# Designing a minibinder against an OmpA family protein

Our target is an OmpA family protein from Paracoccaceae.

Target sequence: MIRGALISLAALAAAFPLHALELELPGVSELSHEETESATYYSLPVSPWLGTGAEMMTVEGALARSVWQVQDYSGNSAQLMASLRGQIEAQGYAPVFACDATLCGGFDFRFAMDVTPEPAMHVDLGDYSYFVAQLEGVAGTEYVGVLTSRGGTRGFVHMVRISPADMIPVSVGVSTRSPDGDEIVDLRESLTVQGTATLTDLSFATGSSTLAEGDYPSLMDLAAFLIDNPDIRVVLVGHTDAEGSLEGNIALSRSRAEAVRSFLIQSLGVSAAQLGAEGVGYLAPRANNASDEGRQQNRRVEVVVTSTR

Starting binder sequence: SAAYDVARAFGLPEDQAERFERHVRRLIARGDSTDDQLLSVGTESMSSVGLDEDALEEFRARFRAAIAEIRQ

Predicted complex (target, then binder):
């Protein structure tokens, strides 16, 4: 008997994950523009303006562009660039070209670049810095172009990442404070990109590890994420301020994390296999315990992704 | 001359105003720049002058009119 199984051979083009490039911005920052484009061309200047033009490196690839605004920024563009360049080089990228404002060619160099327009980005022609780096990989070469500047009280960061053309474009990852201070922008994004998130809306009765009655949007979002992703495991990590003994604060923080775990299981239907609970007391402060604001930031529960697959 | 005259009226030095006019005319002739993109060029070109918010808004209004004139 011949088995008549039809096998459809679809050639699966595997999209390889990009090397994760993660940058930390100073202070409170916000994303003002983001775009991606598969299999496009982007031109990067790689020399100063030399009277008739800059040398342009035109790269075909998967483009990811993002623009960030740093609030209340008091430094200049070069100080902002020095931090970002250090982080990019520490992640294995080799420098291709760098310059500052006048040494780049000022007006002429600025307008040879493809830059997101105002209001998302702003370039002060007297105070901007430019940096291009590359990373050679198995699938080809990745390029990163960064332009920093200032306007008013804000710092501006324009970033492009150009990956090999057959890859999915992924923006440079950025860690920063949210515009609302302690507020998390998106729980799913934080867990997916950073592997951690803070649960900002929890309420406990005074002197208790019992979770107060009420609706907790952060816990509903977390539950939905874990149900949608059954292979992901997390640990809930309780934190306290520095008031009281360490041993007592470890016990209290663990009990609060366990209360949150129980709520996720019993009220929101999350599998117990996906959830751990631990307490670290005050050993991992997020802010200075010397102020009321700092202590409030330290009294938190965090979610840490612990699955490695 | 229209973009040059606006830039000069708001204090851009003569040589920079000439570069600004030439660049704006080149972008318009290529036909691939929106008015918002041209206004962004204008705002950034004026960054060295140090215009306050009111002056910058007046510059943008007059430069928008200059763009319309050049497109004709």
């Amino acid at each position: 008997m011949i088995r008549g199984a039809l096998i459809s051979l679809a050639a699966l083009a595997a999209a390889f994950p990009l090397h994760a490039l993660e940058l930390e911005l100073p202070g409170v920052s916000e994303l003002s523009h983001e775009e991606t484009e598969s299999a496009t061309y982007y031109s990067l200047p790689v020399s100063p303006w030399l009277g008739t033009g800059a040398e342009m490196m035109t790269v075909e690839g998967a483009l990811a562009r993002s623009v960030w605004q740093v609030q209340d920024y008091s430094g200049n563009s070069a100080q902002l660039m020095a931090s970002l360049r250090g982080q990019i080089e520490a992640q294995g990228y080799a420098p291709v070209f760098a310059c500052d404002a006048t040494l780049c060619g000022g007006f002429d160099f600025r307008f040879a670049m493809d830059v997101t327009p105002e209001p998302a980005m702003h370039v002060d022609l007297g105070d901007y810095s430019y940096f291009v780096a590359q990373l050679e990989g198995v699938a080809g070469t990745e390029y990163v172009g960064v332009l920093t500047s200032r306007g008013g009280t804000r710092g501006f960061v324009h970033m492009v990442r150009i990956s090999p053309a057959d890859m999915i474009p992924v923006s440079v990852g950025v860690s920063t404070r949210s515009p609302d201070g302690d507020e998390i922008v998106d729980l799913r994004e934080s867990l997916t990109v950073q592997g951690t998130a803070t649960l900002t809306d929890l309420s406990f009765a005074t002197g208790s590890s019992t979770l107060a009655e009420g609706d907790y949007p952060s816990l509903m979002d977390l539950a939905a994420f874990l149900i949608d992703n059954p292979d992901i495991r997390v640990v809930l990590v309780g934190h306290t301020d520095a008031e009281g003994s360490l041993e007592g604060n470890i016990a209290l923080s663990r009990s609060r994390a366990e209360a949150v775990r129980s709520f996720l299981i019993q009220s929101l239907g999350v599998s117990a296999a996906q959830l751990g609970a631990e307490g670290v007391g005050y050993l991992a402060p997020r802010a200075n315990n010397a102020s009321d604001e700092g202590r409030q930031q330290n009294r938190r529960v965090e979610v840490v992704v612990t699955s490695t697959r | 001359s229209a973009a040059y005259d606006v830039a000069r009226a708001f204090g851009l030095p003569e040589d920079q105003a000439e570069r600004f006019e030439r660049h704006v005319r080149r972008l318009i002739a290529r036909g691939d720049s929106t008015d918002d993109q041209l206004l962004s060029v204008g705002t950034e070109s004026m960054s060295s002058v140090g215009l306050d918010e009111d002056a910058l808004e007046e510059f943008r209004a007059r430069f928008r009119a200059a763009i319309a004139e050049i497109r004709q």

Every structure and outcome here comes from computation, so treat each as a plausible prediction that no measurement has checked.

## Helix 2 and the charged contacts

Our first mutant makes two binder edits, Arg19→Tyr and Glu44→Asp, and is predicted to bind worse than the template, our best design so far. In that starting design, Arg19 on helix 2 rests against the target's Phe107. Glu44 on helix 3 forms a salt bridge with target Arg110, touches target Val123 and hydrogen-bonds to its backbone. The mutant has no reliable placement. The shorter aspartate may not reach those partners, but either edit could be responsible.

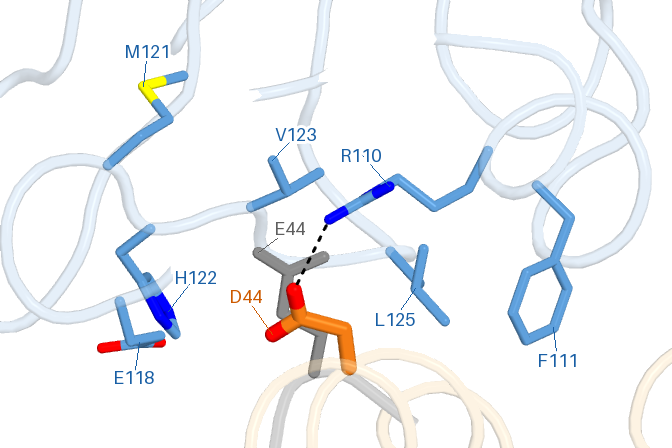
Glu44→Asp near target Arg110, Glu118 and Val123, with the old side chain gray, the new one orange and target residues blue. Throughout, dashed lines are the polar contacts of just the one model drawn; a bond that most other predictions lack is treated as absent in the text.

Applied to the template, Arg19→Lys is predicted to favor binding. Lysine keeps the contact with target Phe107 and adds a salt bridge to neighboring Asp108. The charge is unchanged, so the gain probably reflects how lysine positions it. This mutant becomes the template.

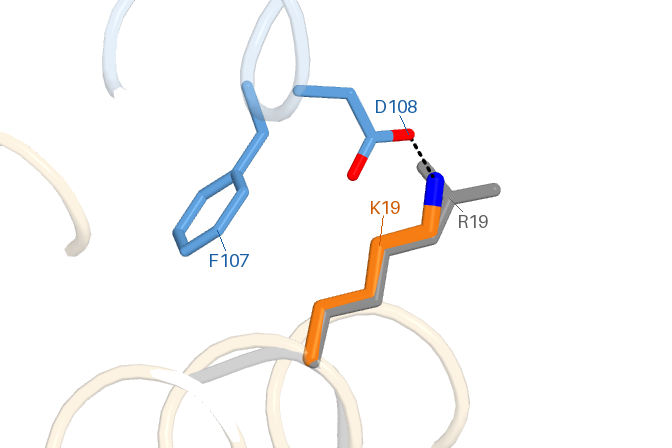
Arg19→Lys beside target Phe107 and Asp108, with the old binder laid onto the new pose.

## Helix 4 and position 44

With Ala55→Ser in place, the target is expected to be engaged about as well as by the template. Neither side chain at this helix 4 position makes lasting contact with the target, although the binder shifts. We keep alanine.

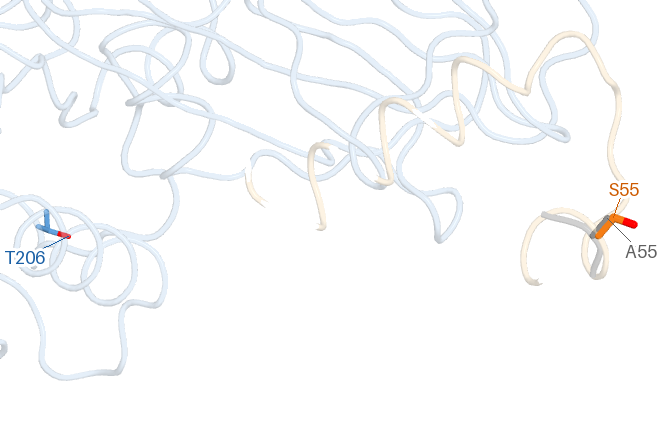
Ala55→Ser, shown with target Thr206.

As for Glu44→Val with Glu57→Asp, the binder ends up binding far worse in the prediction, with no dependable pose. Glu57 has no regular target partner, so suspicion falls on valine, whose side chain can neither pair with target Arg110 nor hydrogen-bond to the Val123 backbone. The paired edits leave that unproven.

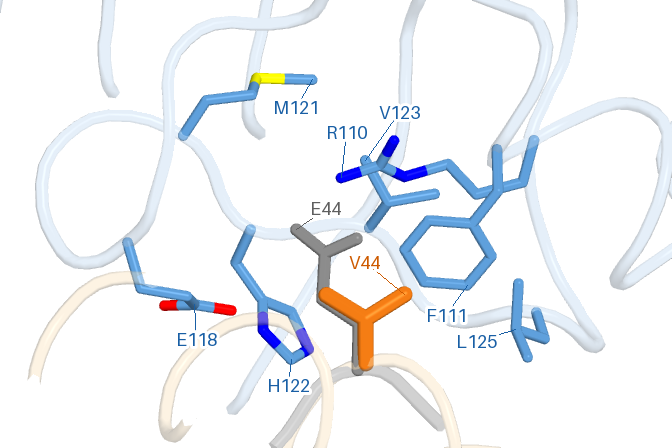
Glu44→Val among target residues including Arg110, Glu118 and Val123.

With Glu58→Leu in place, the binder is predicted to bind the target worse. Neither residue holds a contact with the target, yet the pose shifts and the binder's Glu44 loses its hydrogen bond to target Val123. The cost may therefore be indirect.

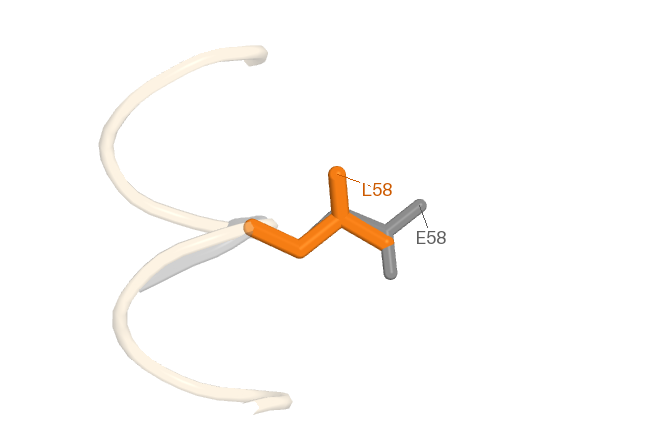
Glu58→Leu, with the old binder laid onto the new pose and no target residue near enough to draw.

Applied to the template, Glu44→Tyr strongly disfavors modelled binding. The links to target Arg110 and Val123 disappear, and the binder sits differently, with tyrosine against target Ser267. A bulky, neutral ring seems a poor substitute for the carboxylate.

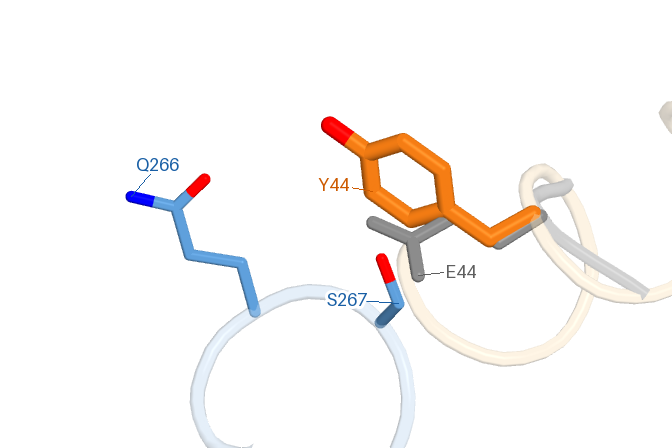
Glu44→Tyr near target Gln266 and Ser267, with the old binder laid onto the new pose.

## Around the target's Phe107, Phe111 and Pro117

With Gln16→Leu and Phe20→Tyr in place, the target is predicted to be engaged better than by the template. Gln16 has no stable contact, whereas leucine reaches target Phe107, which position 20 touches with either ring. On helix 3, Asp36 gains contact with target Pro117 and Val41 with Phe107, while Thr43 stops packing against target Glu118. More hydrophobic cover for Phe107 is a reasonable explanation, though we cannot credit either edit alone. Both enter the template.

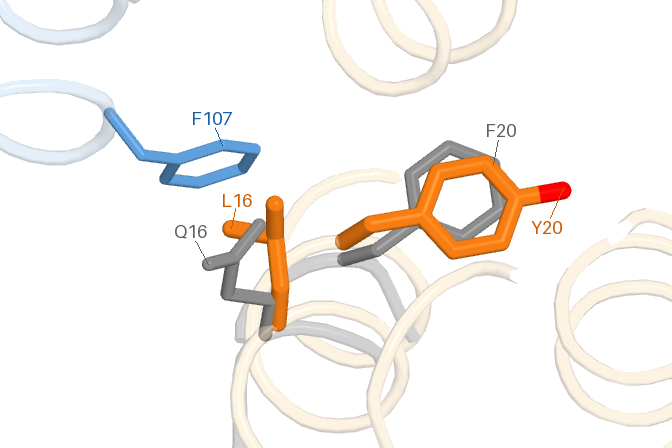
Gln16→Leu and Phe20→Tyr around target Phe107.

As for Ser45→Ala, computed binding ends up worse. Serine only grazes target Phe107, Phe111 and Leu125. Alanine settles against Phe107, and the binder's Ser40 against target Glu118, but Leu16 and Val41 lose Phe107 and Asp36 loses Pro117. One closer contact apparently comes at the expense of others.

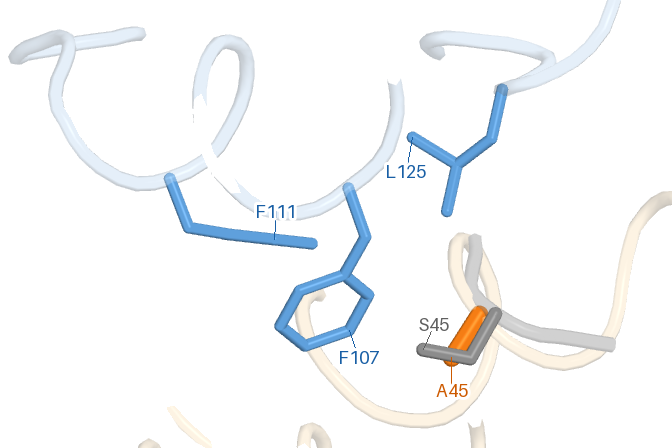
Ser45→Ala beside target Phe107, Phe111 and Leu125.

With Gln37→Phe in place, the binder is expected to bind far worse. Glutamine lies against target Pro117, while the mutant cannot be placed with confidence. Aromatic rings often stack well on proline, but here there may be too little room.

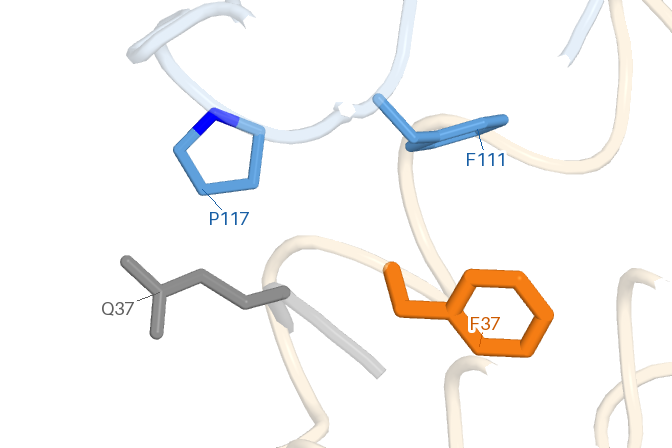
Gln37→Phe near target Phe111 and Pro117, with the mutant laid onto the earlier pose.

Applied together, Val41→Ile and Glu57→Asp strongly disfavor predicted binding. Isoleucine touches target Phe107 and Phe111 just as valine does, and position 57 still has no steady partner. The binder's Leu16 does lose Phe107, but the contacts hardly explain so large a drop.

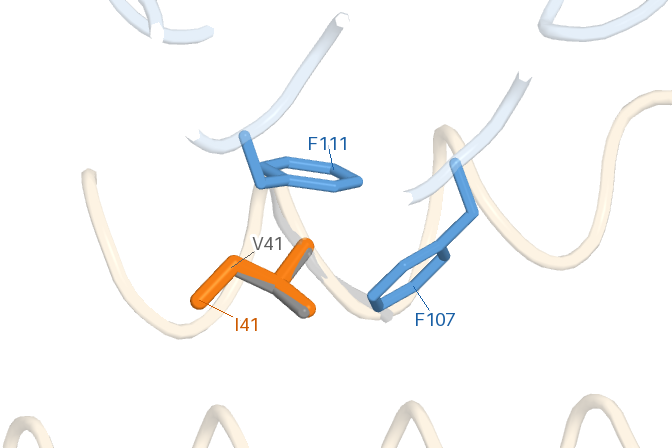
Val41→Ile beside target Phe107 and Phe111.

## Along the target loop

With Glu44→Tyr in place, now on the updated template, modelled engagement of the target is far worse. Again the binder adopts another pose, giving up position 44's bonds to target Arg110 and Val123. Tyrosine instead hydrogen-bonds to the backbone of target Gly214 and leans on Phe263 and Ser267, which evidently does not compensate.

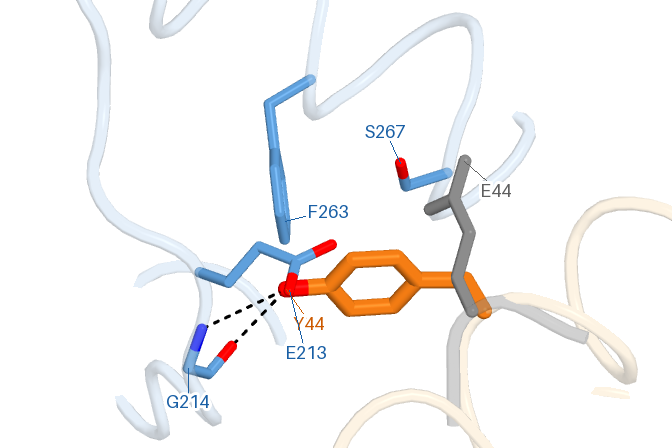
Glu44→Tyr near target Gly214, Phe263 and Ser267, with the old binder laid onto the new pose.

As for Thr43→His, the binder ends up with weaker predicted binding. Both residues hydrogen-bond to target Glu118, and histidine also presses against it. Meanwhile the binder's Leu16 and Tyr20 lose target Phe107, and its Asp36 loses Pro117. Accommodating the ring may loosen the packing elsewhere.

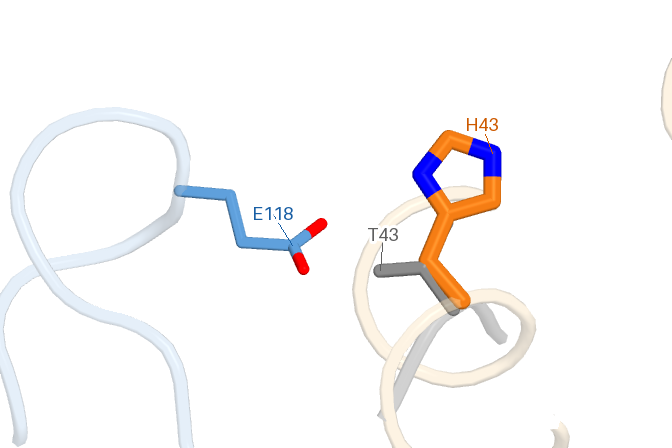
Thr43→His beside target Glu118.

## Across helices 2 and 3

With Asp36→Glu and Val41→Ala in place, the binder is predicted to bind far worse. In the template, Asp36 meets target Pro117, and Val41 spans target Phe107 and Phe111. The mutant finds no convincing pose. Alanine may leave a gap beside the two rings, though the longer acid could also contribute.

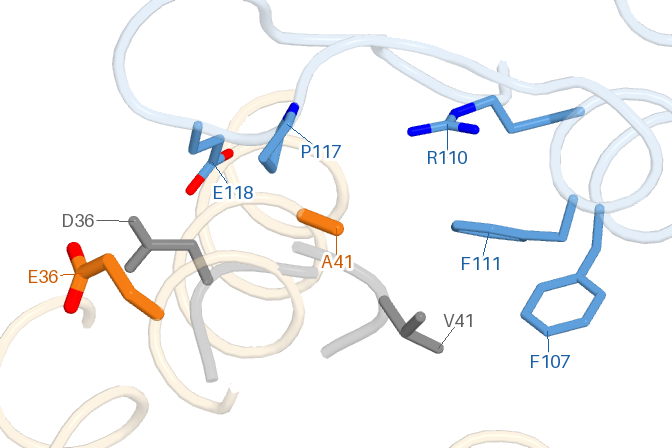
Asp36→Glu and Val41→Ala near target Phe107, Phe111 and Pro117, with the mutant laid onto the earlier pose.

Applied to the template, Ala7→Leu with Val41→Met disfavors computed binding. Position 7, on helix 1, has no consistent target contact either way. Methionine keeps target Phe111 but loses Phe107, as do the binder's Lys19, Tyr20 and His23 lose their hold on that ring. His23 picks up target Trp49 and a hydrogen bond to Asp108, and Ser40 packs against target Glu118. Valine may simply fit best, but each replacement comes with a second edit.

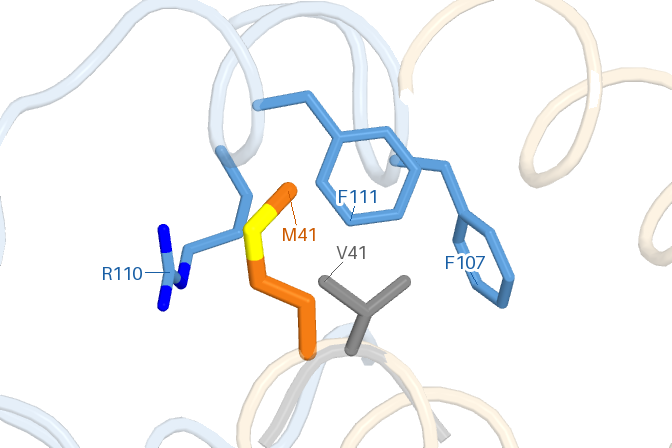
Val41→Met near target Phe107, Arg110 and Phe111.

With Tyr20→Val and Asp36→Ala in place, the target is predicted to be engaged far better than by the template. The smaller side chains keep their target partners, Phe107 for position 20 and Pro117 for position 36, while the binder's Ser40 loses Pro117. These contacts do not explain the gain. Perhaps valine fits more easily, or alanine spares the cost of burying a charge against proline. We carry both edits forward.

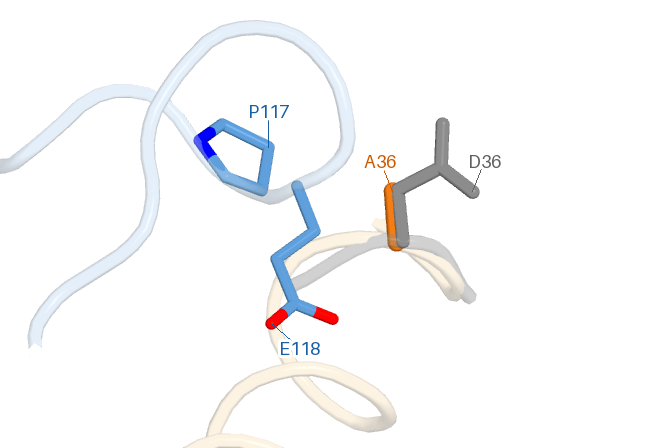
Asp36→Ala beside target Pro117 and Glu118.

As for Glu44→Lys, expected binding ends up far worse, and no trustworthy pose emerges. Glu44 lies near the target's negative Glu118, so reversing its charge could look attractive. But lysine would face positive Arg110 and cannot accept a hydrogen bond from the Val123 backbone. Those two target partners appear to matter more.

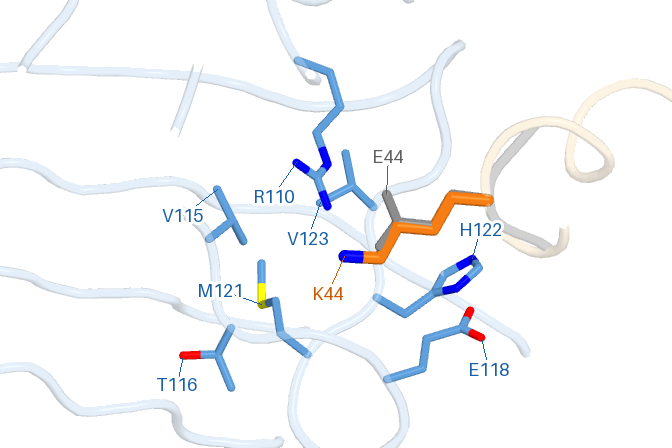
Glu44→Lys near target Arg110, Glu118 and Val123, with the mutant laid onto the earlier pose.

## The whole interface

The best design in this series carries Gln16→Leu, Arg19→Lys, Phe20→Val and Asp36→Ala. It is predicted to bind far better than the start, with a confidently modelled interface.

Final binder sequence: SAAYDVARAFGLPEDLAEKVERHVRRLIARGDSTDAQLLSVGTESMSSVGLDEDALEEFRARFRAAIAEIRQ

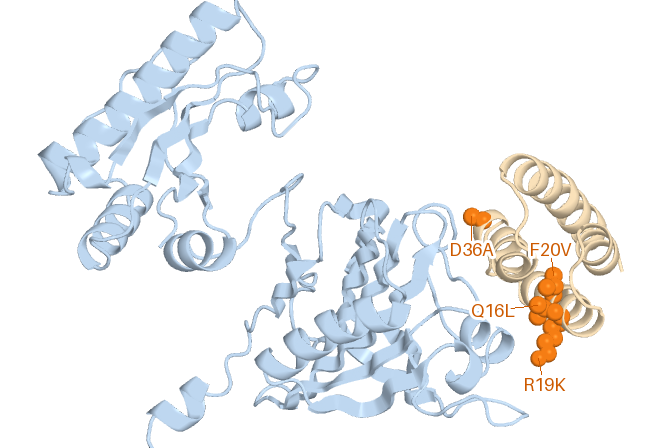
The final complex, with the target pale blue, the binder pale orange and side chains that differ from the start as orange spheres.

So what does this target want? The predictions favor close packing around its Phe107 and Phe111. The binder's aliphatic Leu16 and Val20 cover Phe107, His23 and Val41 reach both rings, and Lys19 combines packing with a salt bridge to target Asp108.

Along the target loop, they favor small Ala36 and polar Gln37 against Pro117, the small hydroxyl-bearing Ser40 and Thr43 for hydrogen bonds to Glu118, and Ser47 against Asp124. Most consistently, they favor glutamate at binder position 44, linking target Arg110 to the Val123 backbone.

They argue against replacing that glutamate, putting phenylalanine at 37 or histidine at 43, trading Ser45 for alanine and, less certainly, resizing Val41. Even leucine at 58, outside the contact surface, is disfavored, so judge each edit by what happens to the whole interface.